Researcher: The target is a MarR family winged helix-turn-helix transcriptional regulator from Ezakiella, possibly one domain of it: MNEEITKTVVSMHHMIAHIDSKIEVIAKRFGVTLSQYFVLEALHNNGELAVNELQEEILDSNAAISLVIKNLEKHKLISRRLDDEDRRKNLLSLTDFGRDVIERAYPKVLEMYEEELQVYSPEEIQTLKKLIAKYERA

The starting nanobody, numbered sequentially like the target, is: QVQLVESGGGLVQPRGSLRLSCAASGFTFDDFMMSWYRQAPGKEREMVSTILPGTGATNYSDSVKGRFTISRDNAKNTVYLHMNSLKPEDTAVYYCNADYENEDPWGQGTQVTVSS

Computed backbone of the complex, before any changes:
Amino acid sequence: MNEEITKTVVSMHHMIAHIDSKIEVIAKRFGVTLSQYFVLEALHNNGELAVNELQEEILDSNAAISLVIKNLEKHKLISRRLDDEDRRKNLLSLTDFGRDVIERAYPKVLEMYEEELQVYSPEEIQTLKKLIAKYERA
Amino acid sequence: QVQLVESGGGLVQPRGSLRLSCAASGFTFDDFMMSWYRQAPGKEREMVSTILPGTGATNYSDSVKGRFTISRDNAKNTVYLHMNSLKPEDTAVYYCNADYENEDPWGQGTQVTVSS
């Protein structure tokens, strides 16, 4: 049994959980939960998305996405429309209110990412990126 | 148990003012989005205003912007809707609602009637 592989995977889980907890603290200052933040972030970065596309973009794989969408829509942070070309397809987008929230929160999250990862040199970040990409291509 | 109780409705003359209250219990009020909706007879329920926790950012429908003000008092677990310059088209049952993950809580509503 390779103990170093096991320790590495556990360490990656701890790193991600730590980053997510910091996102959650930031998101709460702007009035949203972590899961709500990820939905707003995905729409901010990708524009209008179908529900299934949104699920693939969300960083929080454990979210009860349908409830999160329902609550954001109820409070008018996101909106829903039928696709003109395929009326079976529901498209989600930010409202002006939702956009205002994520535009204030997102820069703070990006700033936090830079602070958290400044232990690495630019070369080490590039190495990490290559290693992650190698896994994703396997 | 989650409960939302609206109050403060009534009969008021055009251009009058009214303050609605929504008292919340059974959950941690401070952490949740709160909204006011209204429903006129024969019409669908429509959003009036939303207030977020934390920053207290607010949103209003175009029909009420500039006339209505939403606020919250976390110490009293209460959200308010201050309605000014009331019009006959504001006549409706007004409901409050919370962003509560395991439930979709609505209050019983409070009637606002603006008569000539």
């Amino acid at each position: 049994m390779n103990e170093e592989i096991t320790k590495t995977v556990v360490s990656m889980h701890h790193m991600i959980a730590h980053i997510d907890s910091k996102i959650e603290v930031i998101a709460k200052r702007f009035g949203v939960t972590l899961s709500q933040y990820f939905v707003l972030e995905a729409l901010h970065n990708n524009g209008e998305l179908a529900v299934n596309e949104l699920q693939e973009e969300i960083l929080d794989s454990n979210a009860a996405i349908s409830l999160v969408i329902k609550n954001l829509e109820k409070h008018k942070l996101i909106s829903r429309r039928l696709d003109d070309e395929d009326r079976r397809k529901n498209l989600l987008s930010l409202t002006d209110f939702g956009r205002d929230v994520i535009e204030r929160a997102y820069p703070k999250v990006l700033e936090m990412y830079e602070e958290e990862l400044q232990v690495y040199s630019p070369e080490e970040i590039q190495t990490l990126k290559k290693l992650i990409a190698k896994y994703e291509r396997a | 148990q989650v409960q939302l109780v609206e109050s403060g409705g009534g009969l008021v003359q055009p251009r009058g003012s009214l303050r609605l209250s929504c008292a919340a219990s059974g959950f941690t009020f401070d952490d949740f989005m709160m909204s006011w909706y209204r429903q006129a007879p024969g019409k669908e329920r429509e959003m009036v205003s939303t207030i977020l926790p934390g920053t207290g950012a607010t949103n209003y429908s175009d029909s009420v912007k500039g006339r209505f003000t939403i606020s919250r008092d976390n110490a009293k677990n209460t959200v308010y809707l201050h309605m000014n310059s009331l019009k006959p088209e504001d006549t409706a049952v007004y409901y409050c609602n919370a962003d509560y993950e395991n439930e979709d809580p609505w209050g019983q509503g409070t009637q606002v009637t603006v008569s000539s």

Modeller: All structures and binding effects here are computed, not measured.

Researcher: The first trial is N97D, in the binder's CDR3. What happens?

Modeller: N97 lies against target K74 and hydrogen-bonds to it. The substitution is predicted to weaken binding, and no reliable pose emerges. An acid beside a lysine looks attractive, but charge pairing alone seems insufficient here.

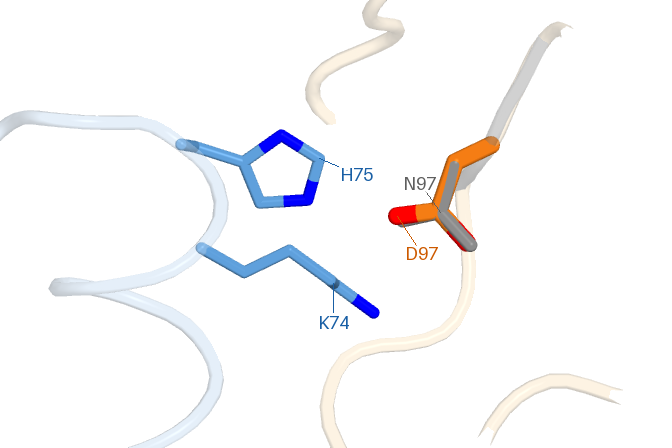
N97D overlaid on the earlier pose near target K74 and H75, with the old side chain gray, the new one orange and target residues blue. Here and below, any dashes link polar atoms that lie close in one sampled model; some don't hold up in repeat predictions, and the text doesn't count them.

Researcher: What about M33L, in CDR1?

Modeller: M33 rests against target H75 and L77. Leucine is predicted to impair binding. Its placement is uncertain, but a branched side chain may fit less readily than flexible methionine.

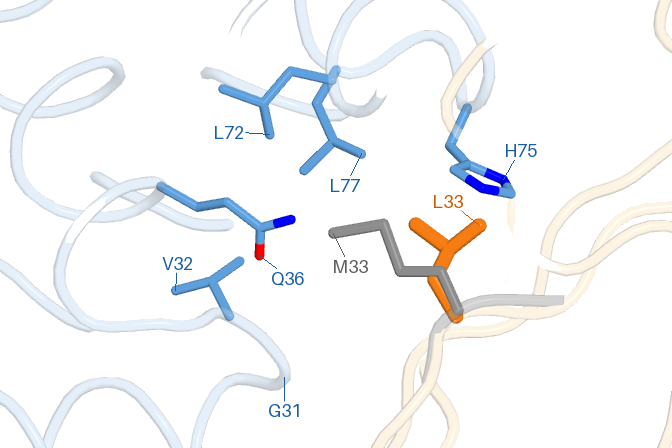
M33L overlaid on the earlier pose near target V32, H75 and L77.

Researcher: And S35N, also in CDR1?

Modeller: S35 hydrogen-bonds to target H75. This variant is predicted to bind much more weakly, without a dependable pose. The larger amide may lack room where the hydroxyl fits.

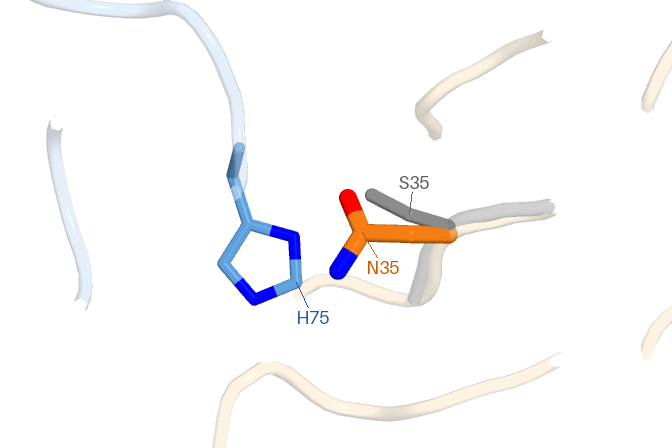
S35N overlaid on the earlier pose beside target H75.

Researcher: How does E101G fare, in CDR3?

Modeller: E101 only grazes target L67 and N71. Glycine is predicted to be deleterious. It makes no lasting contact, and the binder adopts a different pose. Such faint contacts hardly explain this, though glycine may loosen the loop.

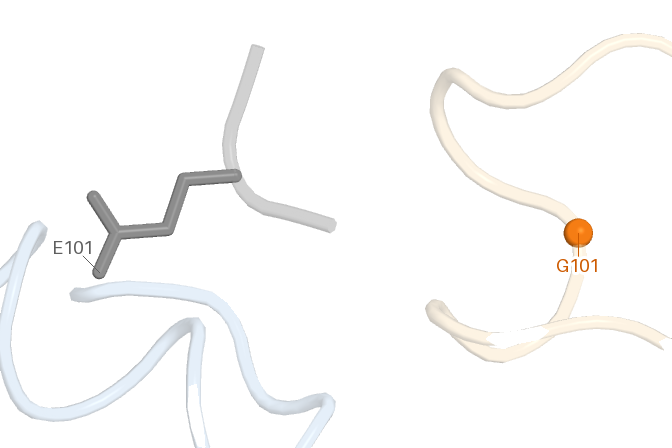
E101G, with the old binder overlaid on the new pose and no target residue close enough to draw.

Researcher: Next come P53N and N59I in CDR2, with D99Y in CDR3.

Modeller: P53 touches target G31, and N59 touches target F97. D99 hydrogen-bonds to target Q36 and N71, lies against N71 and H75, and bonds to H75 through its backbone. The combination is predicted to weaken binding greatly, leaving no trustworthy pose. Tyrosine could crowd that polar network, but its effect isn't isolated.

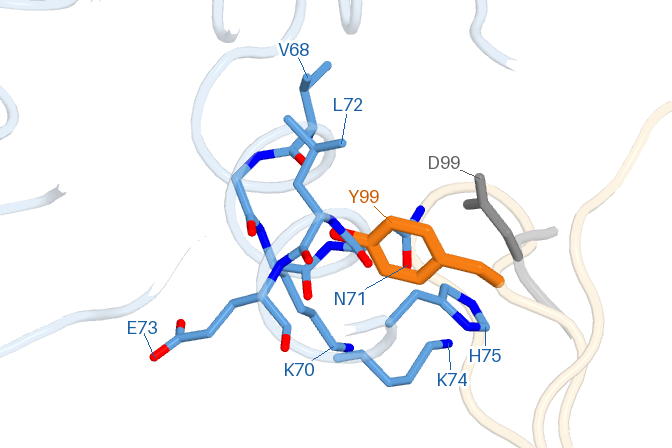
D99Y overlaid on the earlier pose near target N71, K74 and H75.

Researcher: What does D99Q do alone?

Modeller: It replaces that same link to target Q36, N71 and H75, and is predicted to impair binding. The pose is unresolved. Glutamine can still hydrogen-bond, so aspartate's shorter reach or its charge probably matters.

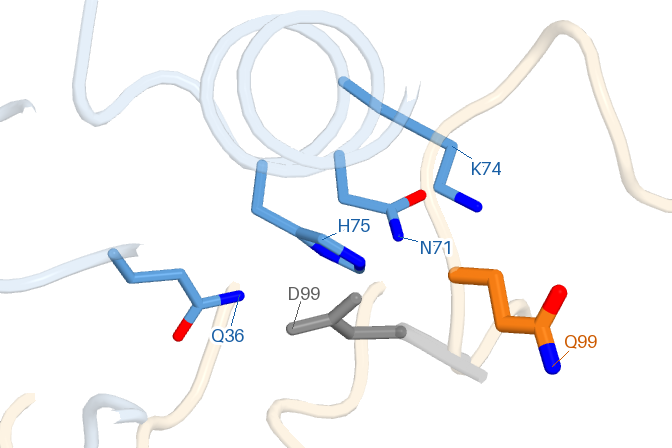
D99Q overlaid on the earlier pose near target Q36, N71 and H75.

Researcher: Suppose D99Q comes with N97E and, in CDR2, T58V?

Modeller: Besides D99's network, this involves N97's bond to target K74 and T58's faint contact with target F97. The trio is predicted to be strongly deleterious, with no settled pose. Lengthening two side chains beside the same target helix may crowd it, though valine could contribute too.

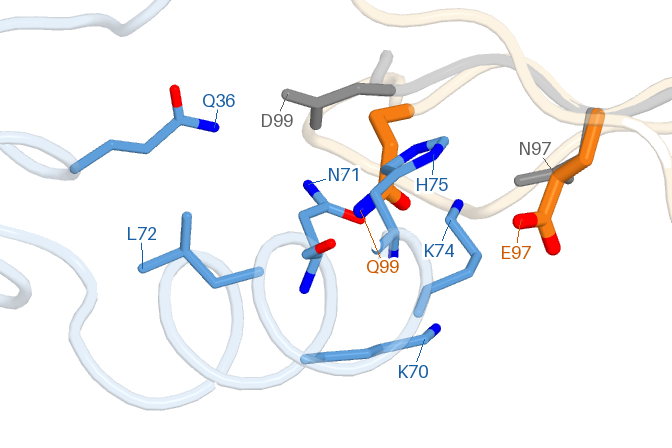
D99Q and N97E overlaid on the earlier pose near target Q36, N71, K74 and H75.

Researcher: What about E103D, in CDR3?

Modeller: E103 has no persistent contact with the target. Shortening it is predicted to weaken binding, and the binder cannot be placed reliably. The contacts offer no explanation.

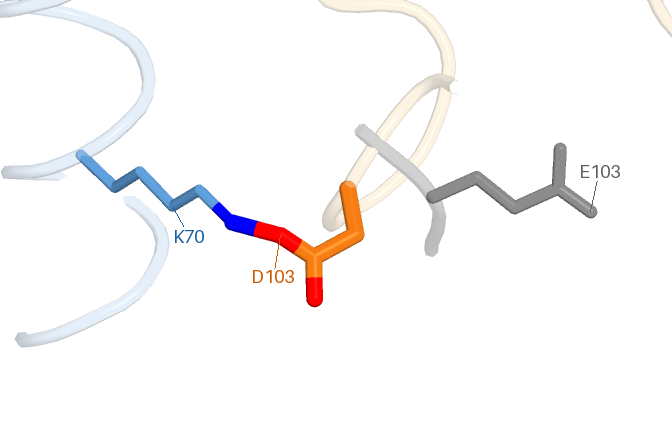
E103D near target K70.

Researcher: The next trial combines P53A, G54H and T58N, all in CDR2.

Modeller: P53 meets target G31, G54 brushes target K28 and R29, and T58 brushes target F97. The set is predicted to be neutral, so the starting design remains the running best. A53 keeps the G31 contact, H54 skims K28 and N58 skims F97. Binder T50 loses its contact with F97, and D99 its bond to target N71. Positions 54 and 58 appear peripheral, and alanine may be compact enough to replace proline.

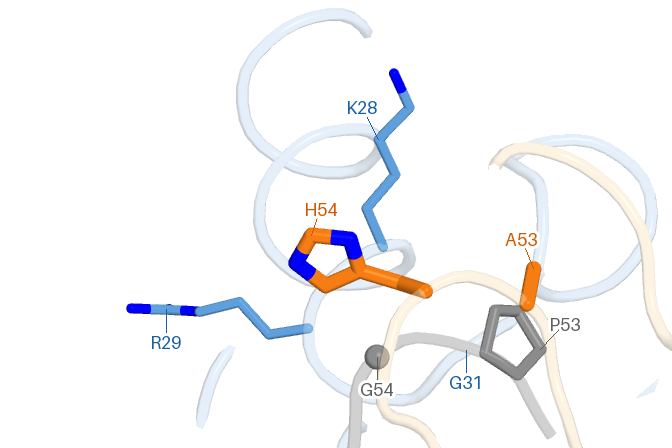
P53A and G54H near target K28, R29 and G31.

Researcher: And T55I, in the same loop?

Modeller: T55 sits against target F30. Isoleucine is predicted to improve binding greatly, and this becomes the running best. I55 contacts both R29 and F30 of the target and forms a backbone-to-backbone hydrogen bond with R29. Binder A57 gains contact with target F97, while D99 loses its bond to target N71. The larger nonpolar group probably covers the aromatic ring and the arginine's hydrocarbon stem better, settling the loop against them.

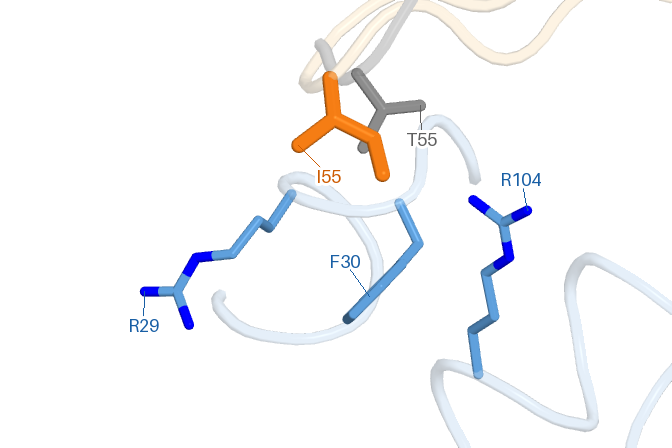
T55I near target R29, F30 and R104.

Researcher: On that background, what about L52S and A57L in CDR2, with D104T in CDR3?

Modeller: L52 contacts target L77 and F97, A57 also meets F97, and D104 forms salt bridges with target K70 and K74. The variant is predicted to bind far more weakly and has no convincing pose. Lost nonpolar contact, crowding near F97 and lost charge pairing are all plausible causes.

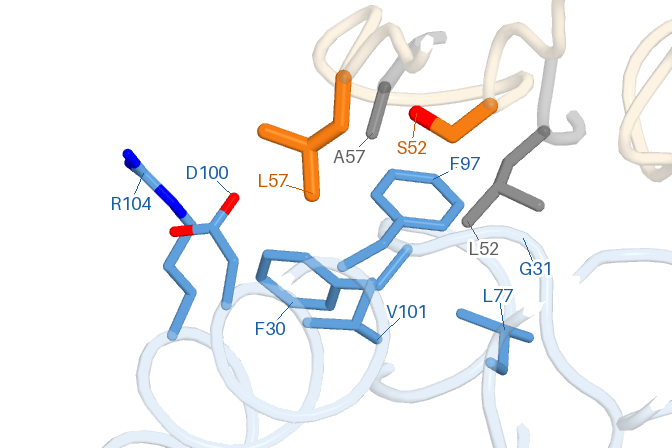
A57L and L52S near target F30, L77 and F97.

Researcher: What happens with N97S, A98G and E101D in CDR3?

Modeller: N97 and the backbone of A98 hydrogen-bond to target K74, while E101 grazes target L67 and N71. Together these are predicted to strengthen binding, and all three join T55I in the running best. S97 and G98 keep the K74 bonds, and D101 has no lasting contact. Binder M33 gains target V32, and Y100 gains a backbone bond to target N71, although D104 loses its salt bridge to target K70. Smaller residues may let the loop seat better, but no single substitution can take the credit.

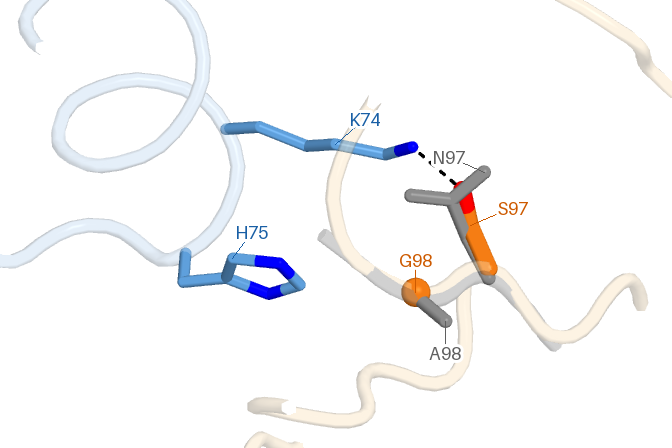
N97S and A98G near target K74 and H75.

Researcher: How does P53L fare, in CDR2?

Modeller: P53 rests on target G31. Leucine is predicted to impair binding severely and makes no stable contact. The M33 contact with target V32, the T50 contact with target H75 and the Y100 bond to target N71 all disappear. Binder L52, N102 and D104 pick up target V101, L67 and K70 respectively, apparently without compensating. Since alanine keeps the G31 contact in an earlier combination, bulk seems a likelier problem than losing the ring.

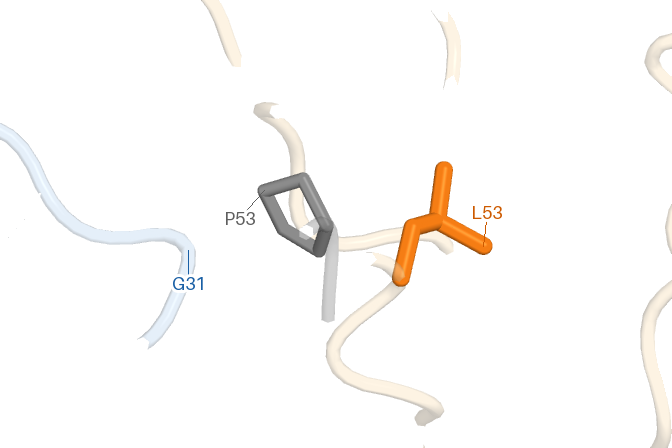
P53L beside target G31.

Researcher: Next are I55T in CDR2, with G98A and D99P in CDR3.

Modeller: I55 engages target R29 and F30, and G98's backbone bonds to target K74. D99 now touches target N71 and hydrogen-bonds to H75. The set is predicted to be highly deleterious. In a different pose, T55 skims target R104, A98 has no steady partner, and P99 brushes target K28, R29 and G31. Two substitutions are reversions, and proline removes both a carboxylate and a backbone hydrogen-bond donor, so both loops may lose their hold.

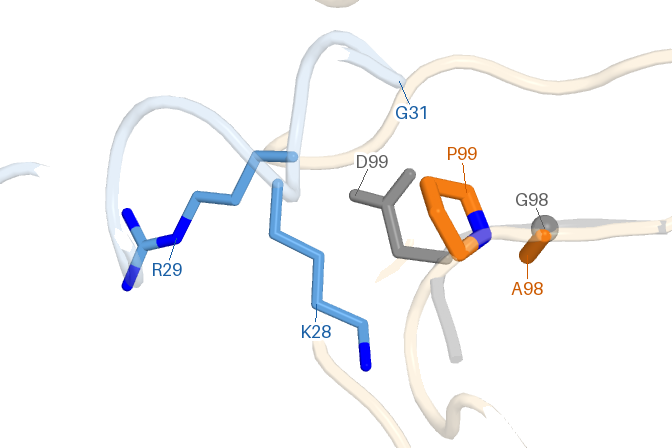
D99P and G98A near target K28, R29 and G31, with the old binder overlaid on the new pose.

Researcher: What about M33L in CDR1, with G98M and Y100D in CDR3?

Modeller: M33 contacts target V32, H75 and L77, and G98 bonds to target K74. Y100 leans on target K70, with its backbone bonded to N71. These changes are predicted to weaken binding sharply, and no credible pose results. M33L is already unfavorable alone in the starting design, and added bulk at 98 or the lost aromatic ring may compound it.

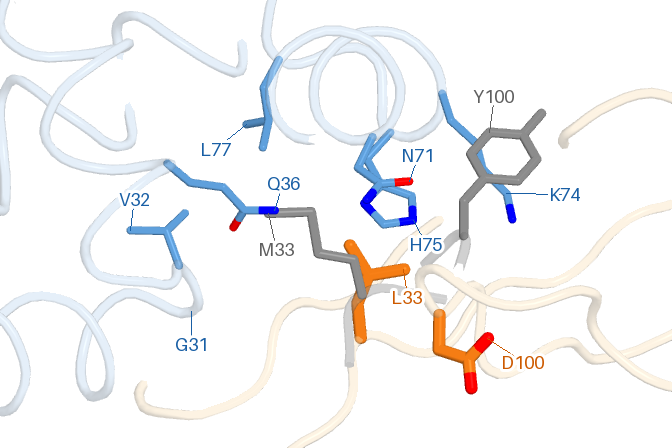
M33L and Y100D near target V32, N71, H75 and L77.

Researcher: And S35A, G54Q and Y100W, one in each CDR?

Modeller: S35 bonds to target H75, G54 lightly touches target K28 and R29, and Y100 meets target K70 and N71. Much weaker binding is predicted, with the pose undetermined. Alanine cannot make serine's side-chain hydrogen bond, which may matter, but the two enlargements could also be responsible.

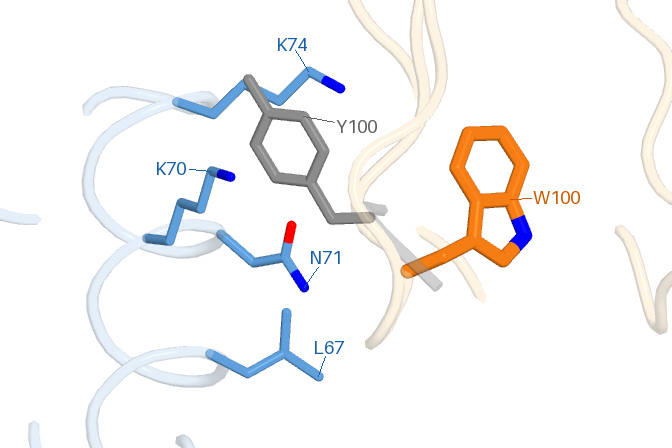
Y100W overlaid on the earlier pose near target L67, K70, N71 and K74.

Researcher: What does T50L do, in CDR2?

Modeller: T50 lies against target H75 and F97. Leucine is predicted to impair binding substantially. It keeps both contacts and adds target K76, but the pose shifts. Binder M33 loses target V32 and L77, and S35 loses its bond to H75. The extra bulk probably pushes neighboring residues off their partners.

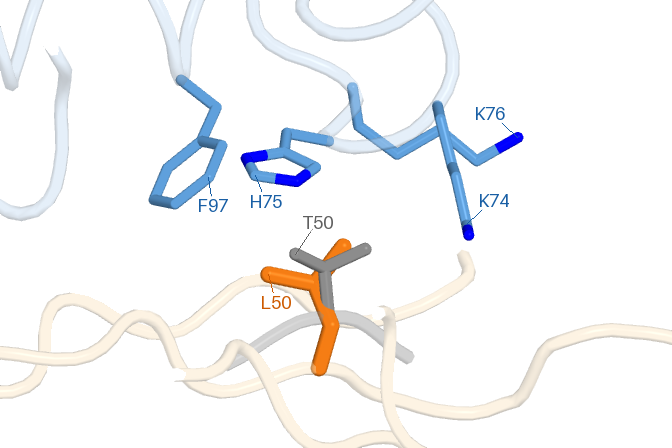
T50L near target K74, H75, K76 and F97.

Researcher: What about T50K and P53S in CDR2, with Y100I in CDR3?

Modeller: T50 touches target H75 and F97, P53 touches target G31, and Y100 engages target K70 and N71. This variant is predicted to bind much more weakly and lacks a well-defined pose. A long, charged lysine may suit position 50 no better than leucine does, although its effect isn't separated from the others.

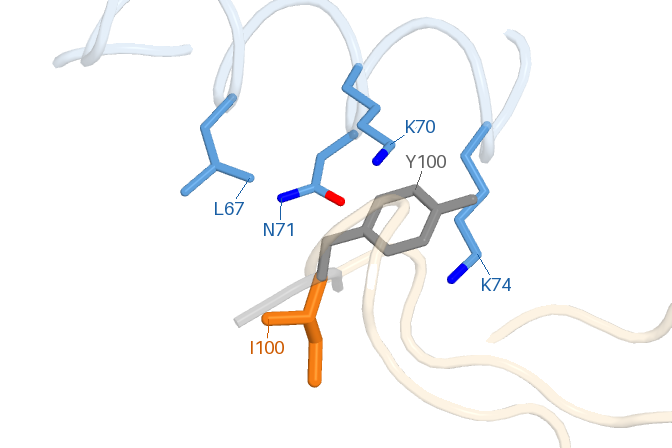
Y100I overlaid on the earlier pose near target L67, K70, N71 and K74.

Researcher: Which design is best overall?

Modeller: The one carrying T55I, N97S, A98G and E101D. It is predicted to bind far more tightly than the start, with a confidently modelled interface: QVQLVESGGGLVQPRGSLRLSCAASGFTFDDFMMSWYRQAPGKEREMVSTILPGIGATNYSDSVKGRFTISRDNAKNTVYLHMNSLKPEDTAVYYCSGDYDNEDPWGQGTQVTVSS

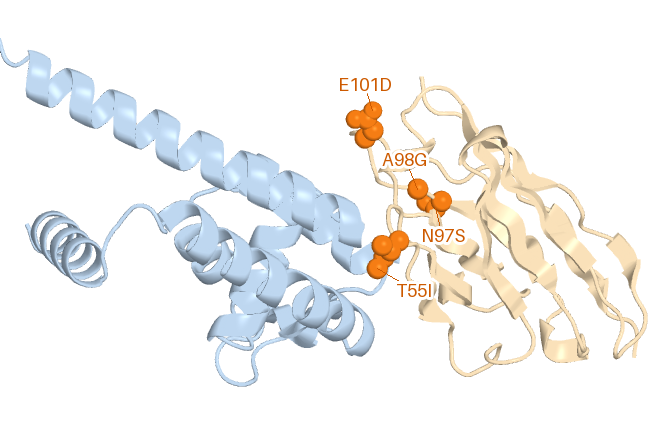
The final complex, with the target pale blue, the binder pale orange and side chains that differ from the start as orange spheres.

Researcher: What does this target want from a binder?

Modeller: The predictions favor compact hydrogen-bonding partners along the target helix bearing N71, K74 and H75. Binder S35 and D99 bond to H75, while S97 and the G98 backbone bond to K74, and framework Y37 reaches K74's backbone. Binder Y100 covers K70 and bonds to N71 through its own backbone.

Beside this, they favor well-fitted nonpolar contact. Flexible binder M33 meets target V32, H75 and L77, and framework M47 meets K76. Binder T50, L52, A57 and N59 gather around target F97, and compact P53 sits on G31. Isoleucine at binder position 55, against target R29 and F30, gives the clearest predicted gain from one substitution. Binder D31 adds a salt bridge to target K28.

The predictions argue against larger side chains at binder positions 35, 50, 53 and 99, leucine at 33 and an acid at 97. They also discourage glycine at 101 and aspartate at 103, even though those positions make little or no contact with the target.